Antibody variants against the C1q domain of human C1q subunit A

The target is the globular C1q domain of human complement C1q subunit A, part of the protein that initiates the classical complement pathway. The site consists mostly of loops and mixes charged, polar and hydrophobic side chains.

Target sequence: KDQPRPAFSAIRRNPPMGGNVVIFDTVITNQEEPYQNHSGRFVCTVPGYYYFTFQVLSQWEICLSIVSSSRGQVRRSLGFCDTTNKGLFQVVSGGMVLQLQQGDQVWVEKDPKKGHIYQGSEADSVFSGFLIFPSA

Starting antibody Fv: VH: EVQLVQSGAEVKKPGSSVKVSCKASGYTDDDTLISWVRQAPGQGLEWMGEINPTSGSTYYAQKFQGRVTITADESTSTAYMELSSLRSEDTAVYYCARSYSDETVFLYWGQGTLVTVSS VL: NFMLTQPHSVSESPGKTVTISCTRSSGSIGFDPVQWYQQRPGSAPTTVIYRDKQRFSGVPDRFSGSIDSSSNSASLTISGLKTEDEADYYCQSFDGSNYGYVFGGGTKLTVL

Predicted starting complex, target first:
């Protein structure tokens, strides 16, 4: 039908420095523009069930969480981690389905104690999400 | 504005230890890393190690492993670098420098601390 | 472990352009971001370029950074040279395999 179909994928090229929100500054796809690439946050406009996933490159310890907020309440997944400490390239991946209401936000956070993210230009880290189906 | 203020110059004898402090002002993010970089007279820059002040996690350059200890006191926003078993070739200016946990650039530098090791 | 090699010194006249090279000994120069620092005599280093090409806050646009994959090197280019640009310049990268920060040997820029 004529319903909005939010979907995005964004990668890291030159993200803002600092903070624990992992910002994917460069948009690949941003249908209905739900992803705010300057803040790293997805903003829900169509209530429904969404799938979110990330693939983030690291060579050292990394723990990432999918975080959501609704009406000021913040919910955090347990960390998706790789604590390998040997300098080898690794991809930490996480994903989950979330039921969202209008105005809810979703983002990726790093654990500052285990927050190594590959900074070079030879491979991409990505965050994606899309509406599976709307609610009522 | 971020500032890193280091302790004053030191004169040490061979075989002793030195502990240099680095107090950060104007910041306290839990994703901050503090590194120590030294520069012998007329020489280049050499990374010694880093600490995440929030977690206490450290990494050391292999050259200094076993002689350098980096610590931090989060309540005073101060990092410390201690170098033991000093030799004359350890005479250098010692800098602290700040980065973020997902960055590899040293964004801000302390003013440097001259450590002179002489008999 | 890789090394970063810089020329020991470069010189050029005011108003001209100089390029300082930084060659990586092993592994691709593009694997790890390259930073550039300026150090005036008696002073601490200050950040000029980070992430290969990004100017740090307050750095004039006559400073630029670049990467050349074919020579496996990074370059700092300073156009419109001023006498105040006379300083030592260091490139730096991160050795992800060994968790270590690597500095080039430094380049003394003289503005004649």
């Amino acid at each position: 039908k004529d319903q909005p179909r939010p979907a995005f994928s964004a990668i890291r090229r030159n993200p803002p420095m600092g903070g624990n929100v992992v910002i994917f500054d460069t948009v690949i796809t941003n249908q209905e523009e739900p992803y705010q690439n300057h803040s790293g946050r997805f903003v829900c406009t169509v209530p429904g069930y969404y799938y979110f996933t990330f693939q983030v490159l690291s060579q050292w310890e990394i723990c990432l969480s999918i975080v959501s907020s609704s009406r000021g309440q913040v919910r955090r997944s347990l960390g998706f981690c790789d604590t390998t400490n040997k300098g080898l390239f690794q991809v930490v991946s996480g994903g989950m389905v979330l039921q969202l209401q209008q105005g809810d936000q979703v983002w990726v956070e790093k654990d500052p104690k285990k927050g190594h993210i590959y900074q070079g230009s030879e491979a991409d880290s990505v965050f994606s999400g899309f509406l599976i189906f709307p609610s009522a | 504005e971020v500032q890193l203020v280091q302790s004053g110059a030191e004169v040490k004898k061979p075989g002793s230890s030195v502990k240099v402090s680095c107090k950060a002002s104007g910041y306290t993010d839990d994703d901050t890393l503090i590194s120590w970089v030294r520069q012998a007279p007329g020489q280049g820059l050499e990374w010694m190690g880093e600490i995440n002040p929030t977690s206490g996690s450290t990494y050391y350059a292999q050259k200094f492993q076993g002689r350098v200890t980096i610590t931090a006191d989060e309540s005073t926003s101060t990092a410390y670098m201690e170098l033991s078993s000093l030799r004359s070739e350890d005479t250098a200016v010692y800098y602290c420098a700040r980065s973020y946990s997902d960055e590899t650039v040293f964004l801000y530098w302390g003013q440097g601390t001259l450590v002179t090791v002489s008999s | 472990n890789f090394m970063l090699t810089q020329p020991h010194s470069v010189s050029e006249s005011p108003g001209k352009t100089v390029t300082i090279s930084c060659t990586r000994s092993s592994g691709s120069i593009g694997f790890d971001p390259v930073q550039w620092y300026q150090q005036r005599p008696g002073s601490a280093p200050t950040t000029v370029i980070y992430r290969d090409k990004q100017r740090f806050s307050g750095v004039p646009d006559r400073f630029s950074g670049s990467i050349d994959s074919s020579s496996n090197s990074a370059s700092l280019t300073i156009s419109g040279l001023k006498t105040e640009d006379e300083a030592d310049y260091y490139c730096q990268s991160f050795d992800g395999s060994n968790y270590g920060y690597v500095f080039g040997g430094g380049t003394k820029l003289t503005v004649l």

All structures here are predicted, and the binding outcomes are computed from them rather than measured. H: and L: mark the binder's heavy and light chains, and target residues have no prefix. Numbering is sequential along each chain. Each variant is made from, and compared with, the parent sequence, meaning the best design so far.

1. Does H:N52Y/L:Q54L/L:G96Q improve the fit to the target? Result: No, predicted binding is far worse. The replaced residues lose their hydrogen bonds to the P112 backbone, N14 and W60, respectively. L:Q96 bonds to Q59 instead, apparently too little compensation, though no single edit can be blamed.

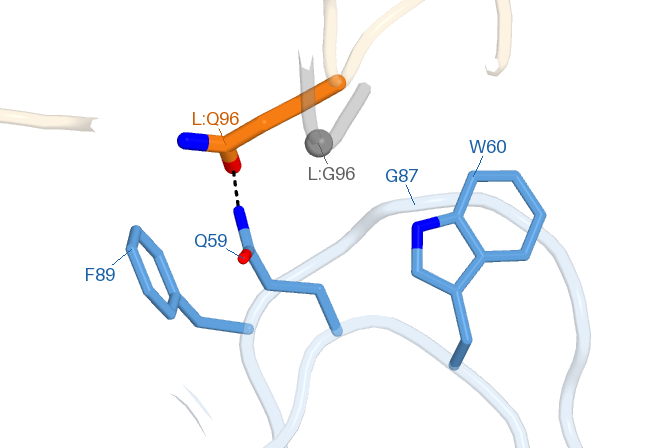
L:G96Q beside Q59, W60, G87 and F89, with the old side chain gray, the new one orange and target residues blue. Throughout, dashed lines are the polar contacts of just the one model drawn; only those that persist from model to model count as bonds in the text.

2. Would a colleague be right to expect L:F31R to bind more poorly than the parent sequence? Result: No, it is predicted to bind more strongly and is carried forward. Arginine keeps the backbone hydrogen bond to Y118 and the packing against E122, and adds a salt bridge to E122. Bringing positive charge to this acidic residue probably explains the gain.

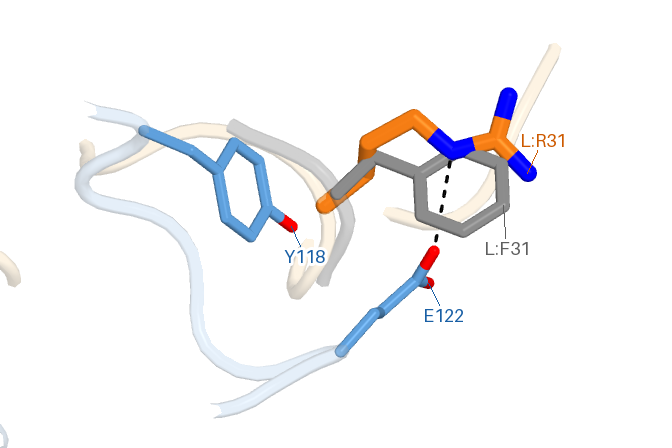
L:F31R beside Y118 and E122.

3. Does L:P33N weaken the interaction? Result: No, the modelled interaction is essentially unaffected, and the edit is not kept. Proline rests against Q119 and G120, while asparagine retains only Q119, suggesting that the G120 contact is dispensable.

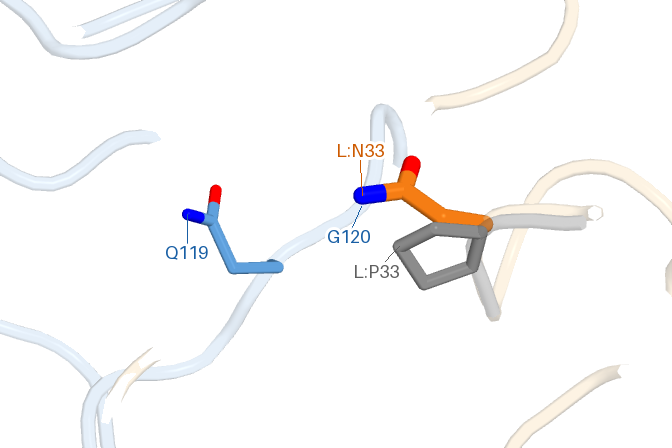
L:P33N beside Q119 and G120.

4. How would you rate H:D31W/H:E103L/L:R51I? Result: Very harmful to predicted binding. Tryptophan trades a K110 salt bridge and a G19 backbone hydrogen bond for packing, while leucine preserves contact with M17. Isoleucine cannot make arginine's hydrogen bonds to N14 and P15. The combined polar losses may account for the drop.

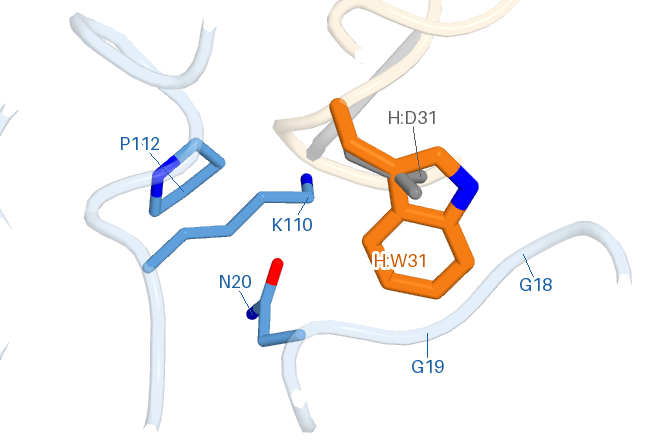
H:D31W beside G18, G19, N20, K110 and P112.

5. Does L:R31N improve complementarity? Result: No, computed binding worsens. The backbone bond to Y118 survives, but the short, neutral asparagine neither pairs with E122 nor lies against it. This supports the value of positive charge near E122.

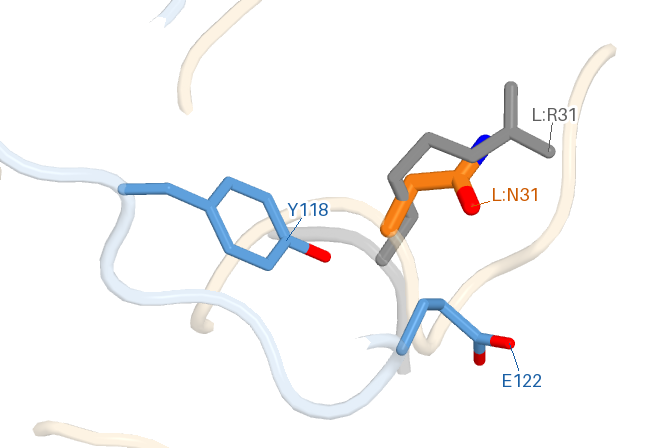
L:R31N beside Y118 and E122.

6. Is it true that L:N98S binds more poorly than the parent sequence? Result: No, predicted binding is comparable, and the parent sequence stays. Both small polar residues only graze W60, so little seems to depend on the choice.

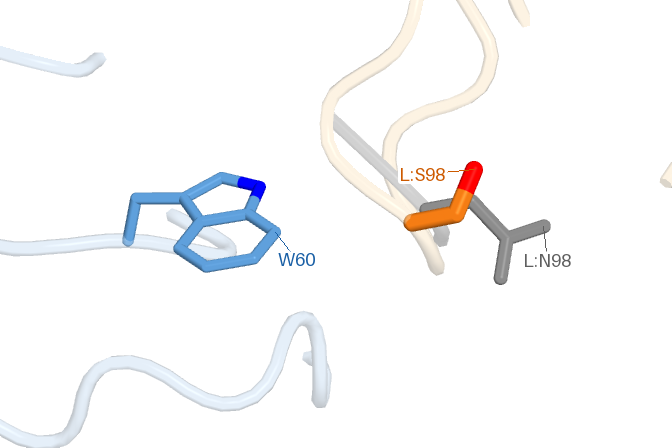
L:N98S beside W60.

7. Does H:N52L/H:L107Y/L:S97M weaken the interaction? Result: Yes, it weakens in the model. H:L52 lies against P112 and K113 but loses the hydrogen bond to the P112 backbone. H:Y107 still meets M17, and L:M97 remains peripheral. The lost bond is a plausible cause, though it is not tested alone.

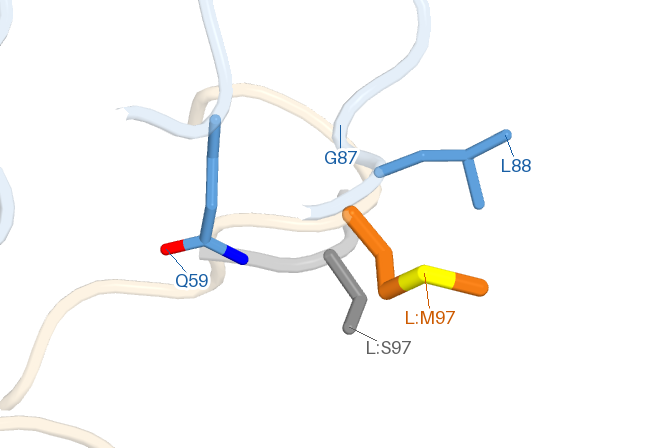
L:S97M beside Q59, G87 and L88.

8. How does L:Y99R rate as an edit? Result: Probably harmful to predicted binding. Arginine still contacts W60, but may suit its indole ring less well than aromatic tyrosine does. Elsewhere, H:N52 loses its bond to P112 and H:D102 its salt bridge to K110.

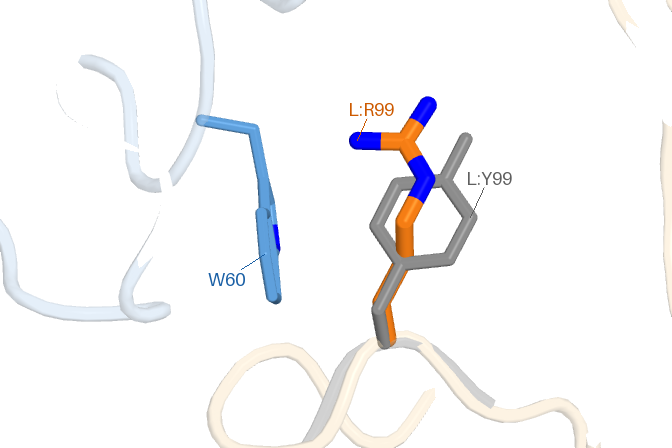
L:Y99R beside W60.

9. Does H:D29S/H:L107P/L:P33N improve the fit? Result: Yes, predicted binding improves slightly, and this becomes the parent sequence. Serine brushes G19 where aspartate had no stable contact, and proline takes over leucine's contact with M17. L:N33 gives up G120 but hydrogen-bonds to the Q119 backbone. Since L:P33N alone is neutral, the gain presumably involves the other edits or the combination.

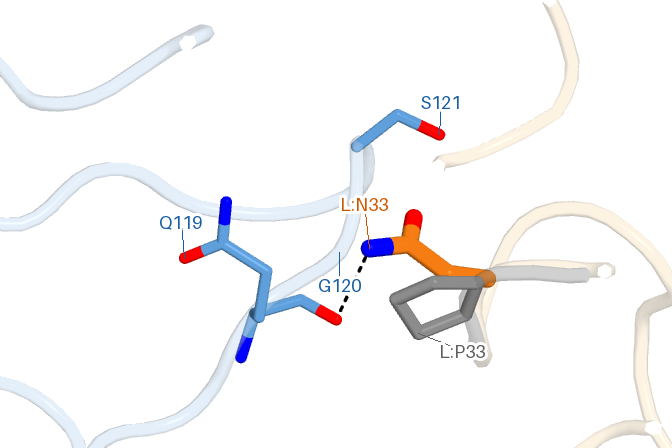
L:P33N beside Q119, G120 and S121.

10. Would a colleague be right to expect poorer binding from H:T54A/L:G30R? Result: No, computed binding is slightly stronger, and both edits are carried forward. Alanine loosens the contact with K113. Arginine adds a backbone-to-backbone bond with S121 and settles against E122. More positive charge there may help, although the edits are not separated.

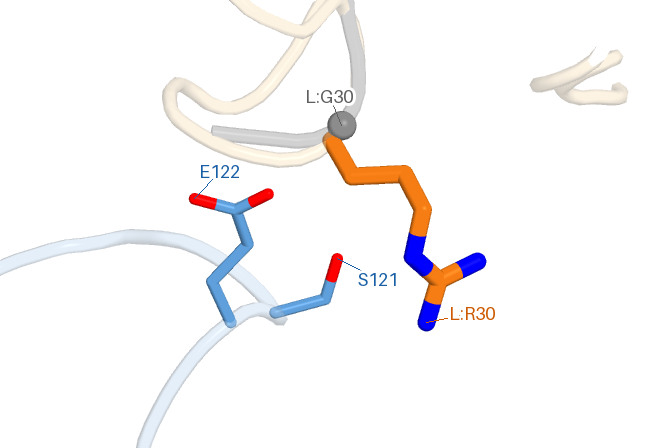
L:G30R beside S121 and E122.

11. Does H:S55Q/L:R30Y weaken the interaction? Result: Yes, the predicted interaction is far weaker. Glutamine contacts K113 as serine does. Tyrosine lies against S121 instead of E122, removing a positive charge and some hydrogen bonding to S121. That may contribute, but the contacts do not fully explain so large a drop.

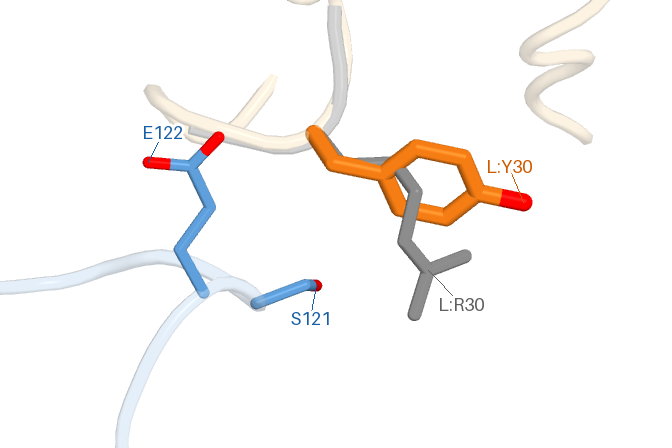
L:R30Y beside S121 and E122.

12. How would you rate L:N98I? Result: Neutral in the prediction, and not kept. Like asparagine, isoleucine hardly reaches W60, so its hydrophobic surface apparently finds little to cover.

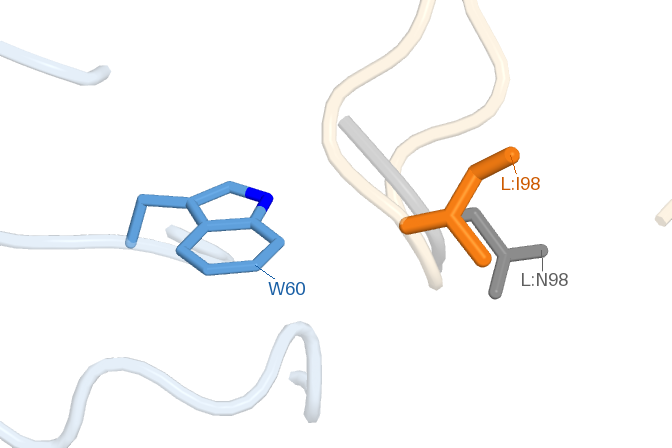
L:N98I beside W60.

13. Does H:S29Q/L:R31S/L:Q54H improve complementarity? Result: No, predicted binding is about the same, and the parent sequence stays. Glutamine reaches G18, and histidine touches N14 without the former hydrogen bond. Serine replaces the E122 salt bridge with a hydrogen bond, a change that neighboring L:R30 may now cushion.

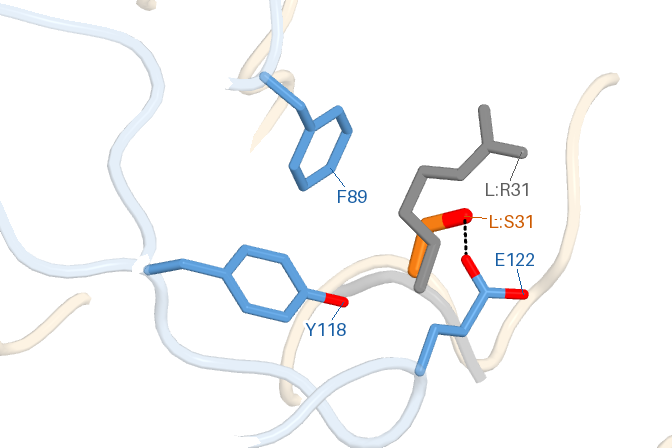
L:R31S beside F89, Y118 and E122.

14. Is it true that H:D31L binds more poorly? Result: No, modelled binding is comparable, though the edit is not adopted. Leucine makes no lasting contact, giving up the G19 hydrogen bond and K110 salt bridge, and H:D102 also loses its bridge to K110. New bonds from H:D30 to G19 and H:S101 to I117 may compensate.

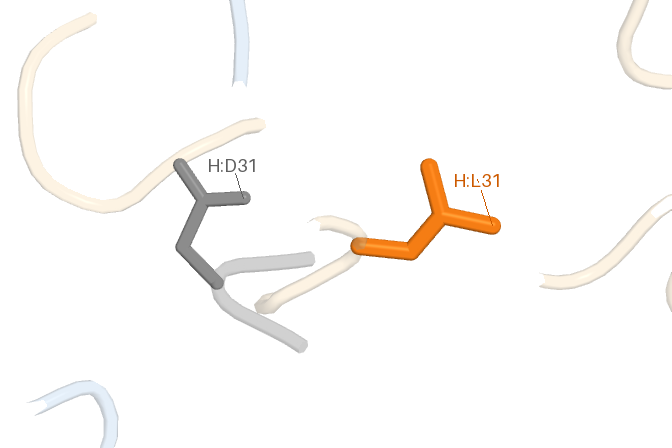
H:D31L, with the old binder laid onto the new pose and no target residue near enough to draw.

15. Does H:D31T weaken the interaction? Result: No, it is essentially unaffected in the model, and the parent sequence stays. Threonine sits against N20, K110 and P112 without aspartate's polar bonds. Again, negative charge at this position appears optional.

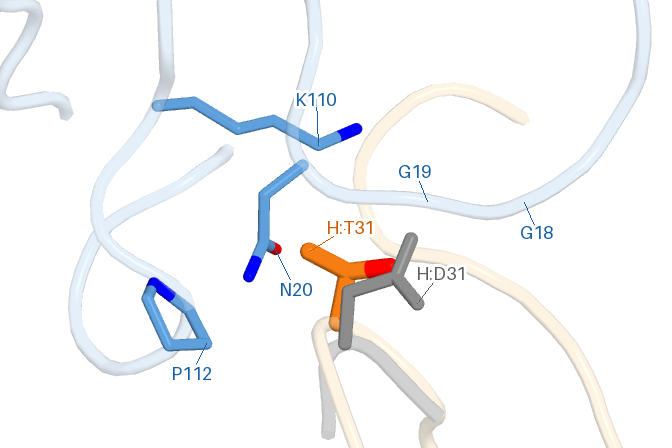
H:D31T beside G18, G19, N20, K110 and P112.

16. How does L:R31K/L:D32N/L:N33Y rate? Result: Neutral for predicted binding, and not kept. Lysine retains the F89 and Y118 contacts but lacks the E122 salt bridge. L:N32 gains a hydrogen bond to Q59, and tyrosine extends from Q119 to S121, bonding to the G120 backbone. Gains and losses may cancel.

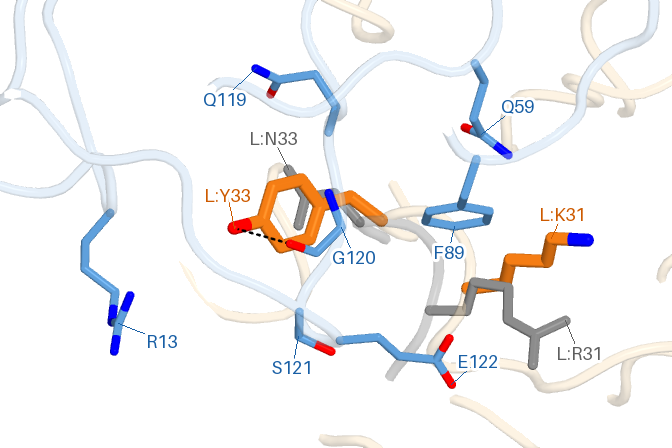
L:R31K/L:N33Y with nearby residues including F89, Q119, G120, S121 and E122.

17. Does H:D102T/H:E103I/L:R30H improve the fit? Result: No, computed binding worsens. Threonine keeps contact with I117 and Q119 but cannot form aspartate's salt bridges to R12 and K110. Isoleucine still meets M17, while histidine loses contact with E122. Poorer charge matching on either chain could be responsible.

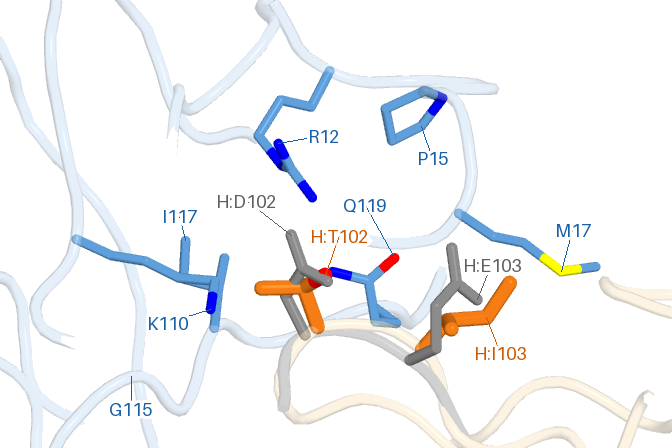
H:D102T/H:E103I with nearby residues including R12, M17, K110, I117 and Q119.

18. Would a colleague be right to expect poorer binding from H:A54T/H:E103D/L:N33G? Result: No, predicted binding is comparable, and the parent sequence stays. Threonine restores packing against K113, the shorter aspartate draws back from M17, and glycine lets go of Q119. A new salt bridge from L:R30 to E122 may help offset the losses.

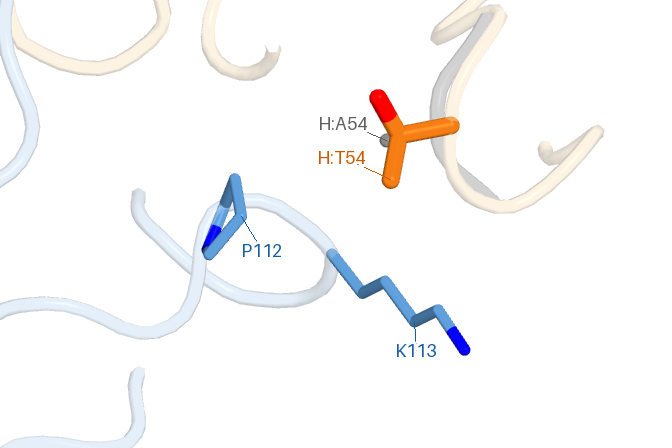
H:A54T beside P112 and K113.

19. Does H:D102M/L:Y99M weaken the interaction? Result: Yes, predicted binding is far weaker, and the binder shifts on the target. H:M102 lies among N20, V22, K110 and I117 but has no charge to pair with R12 or K110. L:M99 loses tyrosine's contact with W60. Either loss could matter, and their shares cannot be separated.

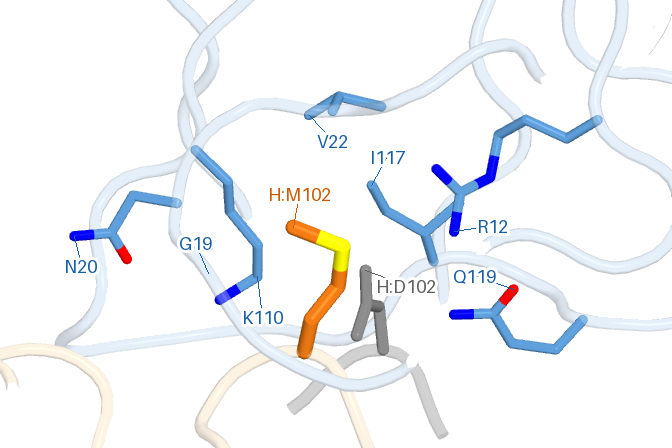
H:D102M with nearby residues including R12, N20, V22, K110 and I117.

The best design overall is variant 10, which is predicted to bind far better than the start. It carries H:D29S/H:T54A/H:L107P/L:G30R/L:F31R/L:P33N.

Final sequence: VH: EVQLVQSGAEVKKPGSSVKVSCKASGYTSDDTLISWVRQAPGQGLEWMGEINPASGSTYYAQKFQGRVTITADESTSTAYMELSSLRSEDTAVYYCARSYSDETVFPYWGQGTLVTVSS VL: NFMLTQPHSVSESPGKTVTISCTRSSGSIRRDNVQWYQQRPGSAPTTVIYRDKQRFSGVPDRFSGSIDSSSNSASLTISGLKTEDEADYYCQSFDGSNYGYVFGGGTKLTVL

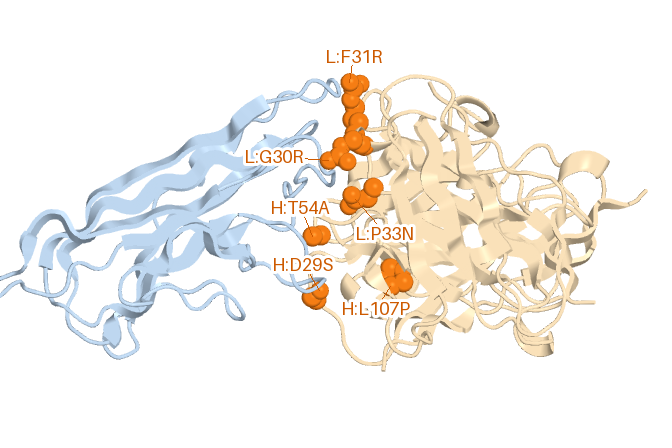
The whole final complex, with the target pale blue, the binder pale orange and side chains that differ from the start as orange spheres.

Against this target, the predictions favor positive charge beside E122. L:R31 has the clearest support, from single edits, and L:R30 may reinforce it or cover for it. The backbone of the same loop bonds to Y118 and S121. The predictions also favor keeping acidic H:D102 toward R12 and K110, and hydrogen-bonding H:N52 toward the P112 backbone, although the evidence for both comes from combined edits. Aromatic L:Y99 is probably preferred against W60. Around these positions, H:Y100, H:P107 and L:Y50 cover hydrophobic M17, while L:R51 bonds to N14 and P15.

There appears to be more freedom at H:D31, L:N33 and L:N98, where several replacements leave predicted binding about the same. The predictions argue against removing all positive charge beside E122, neutralizing H:D102, or exchanging several hydrogen-bonding side chains for hydrophobic ones at once.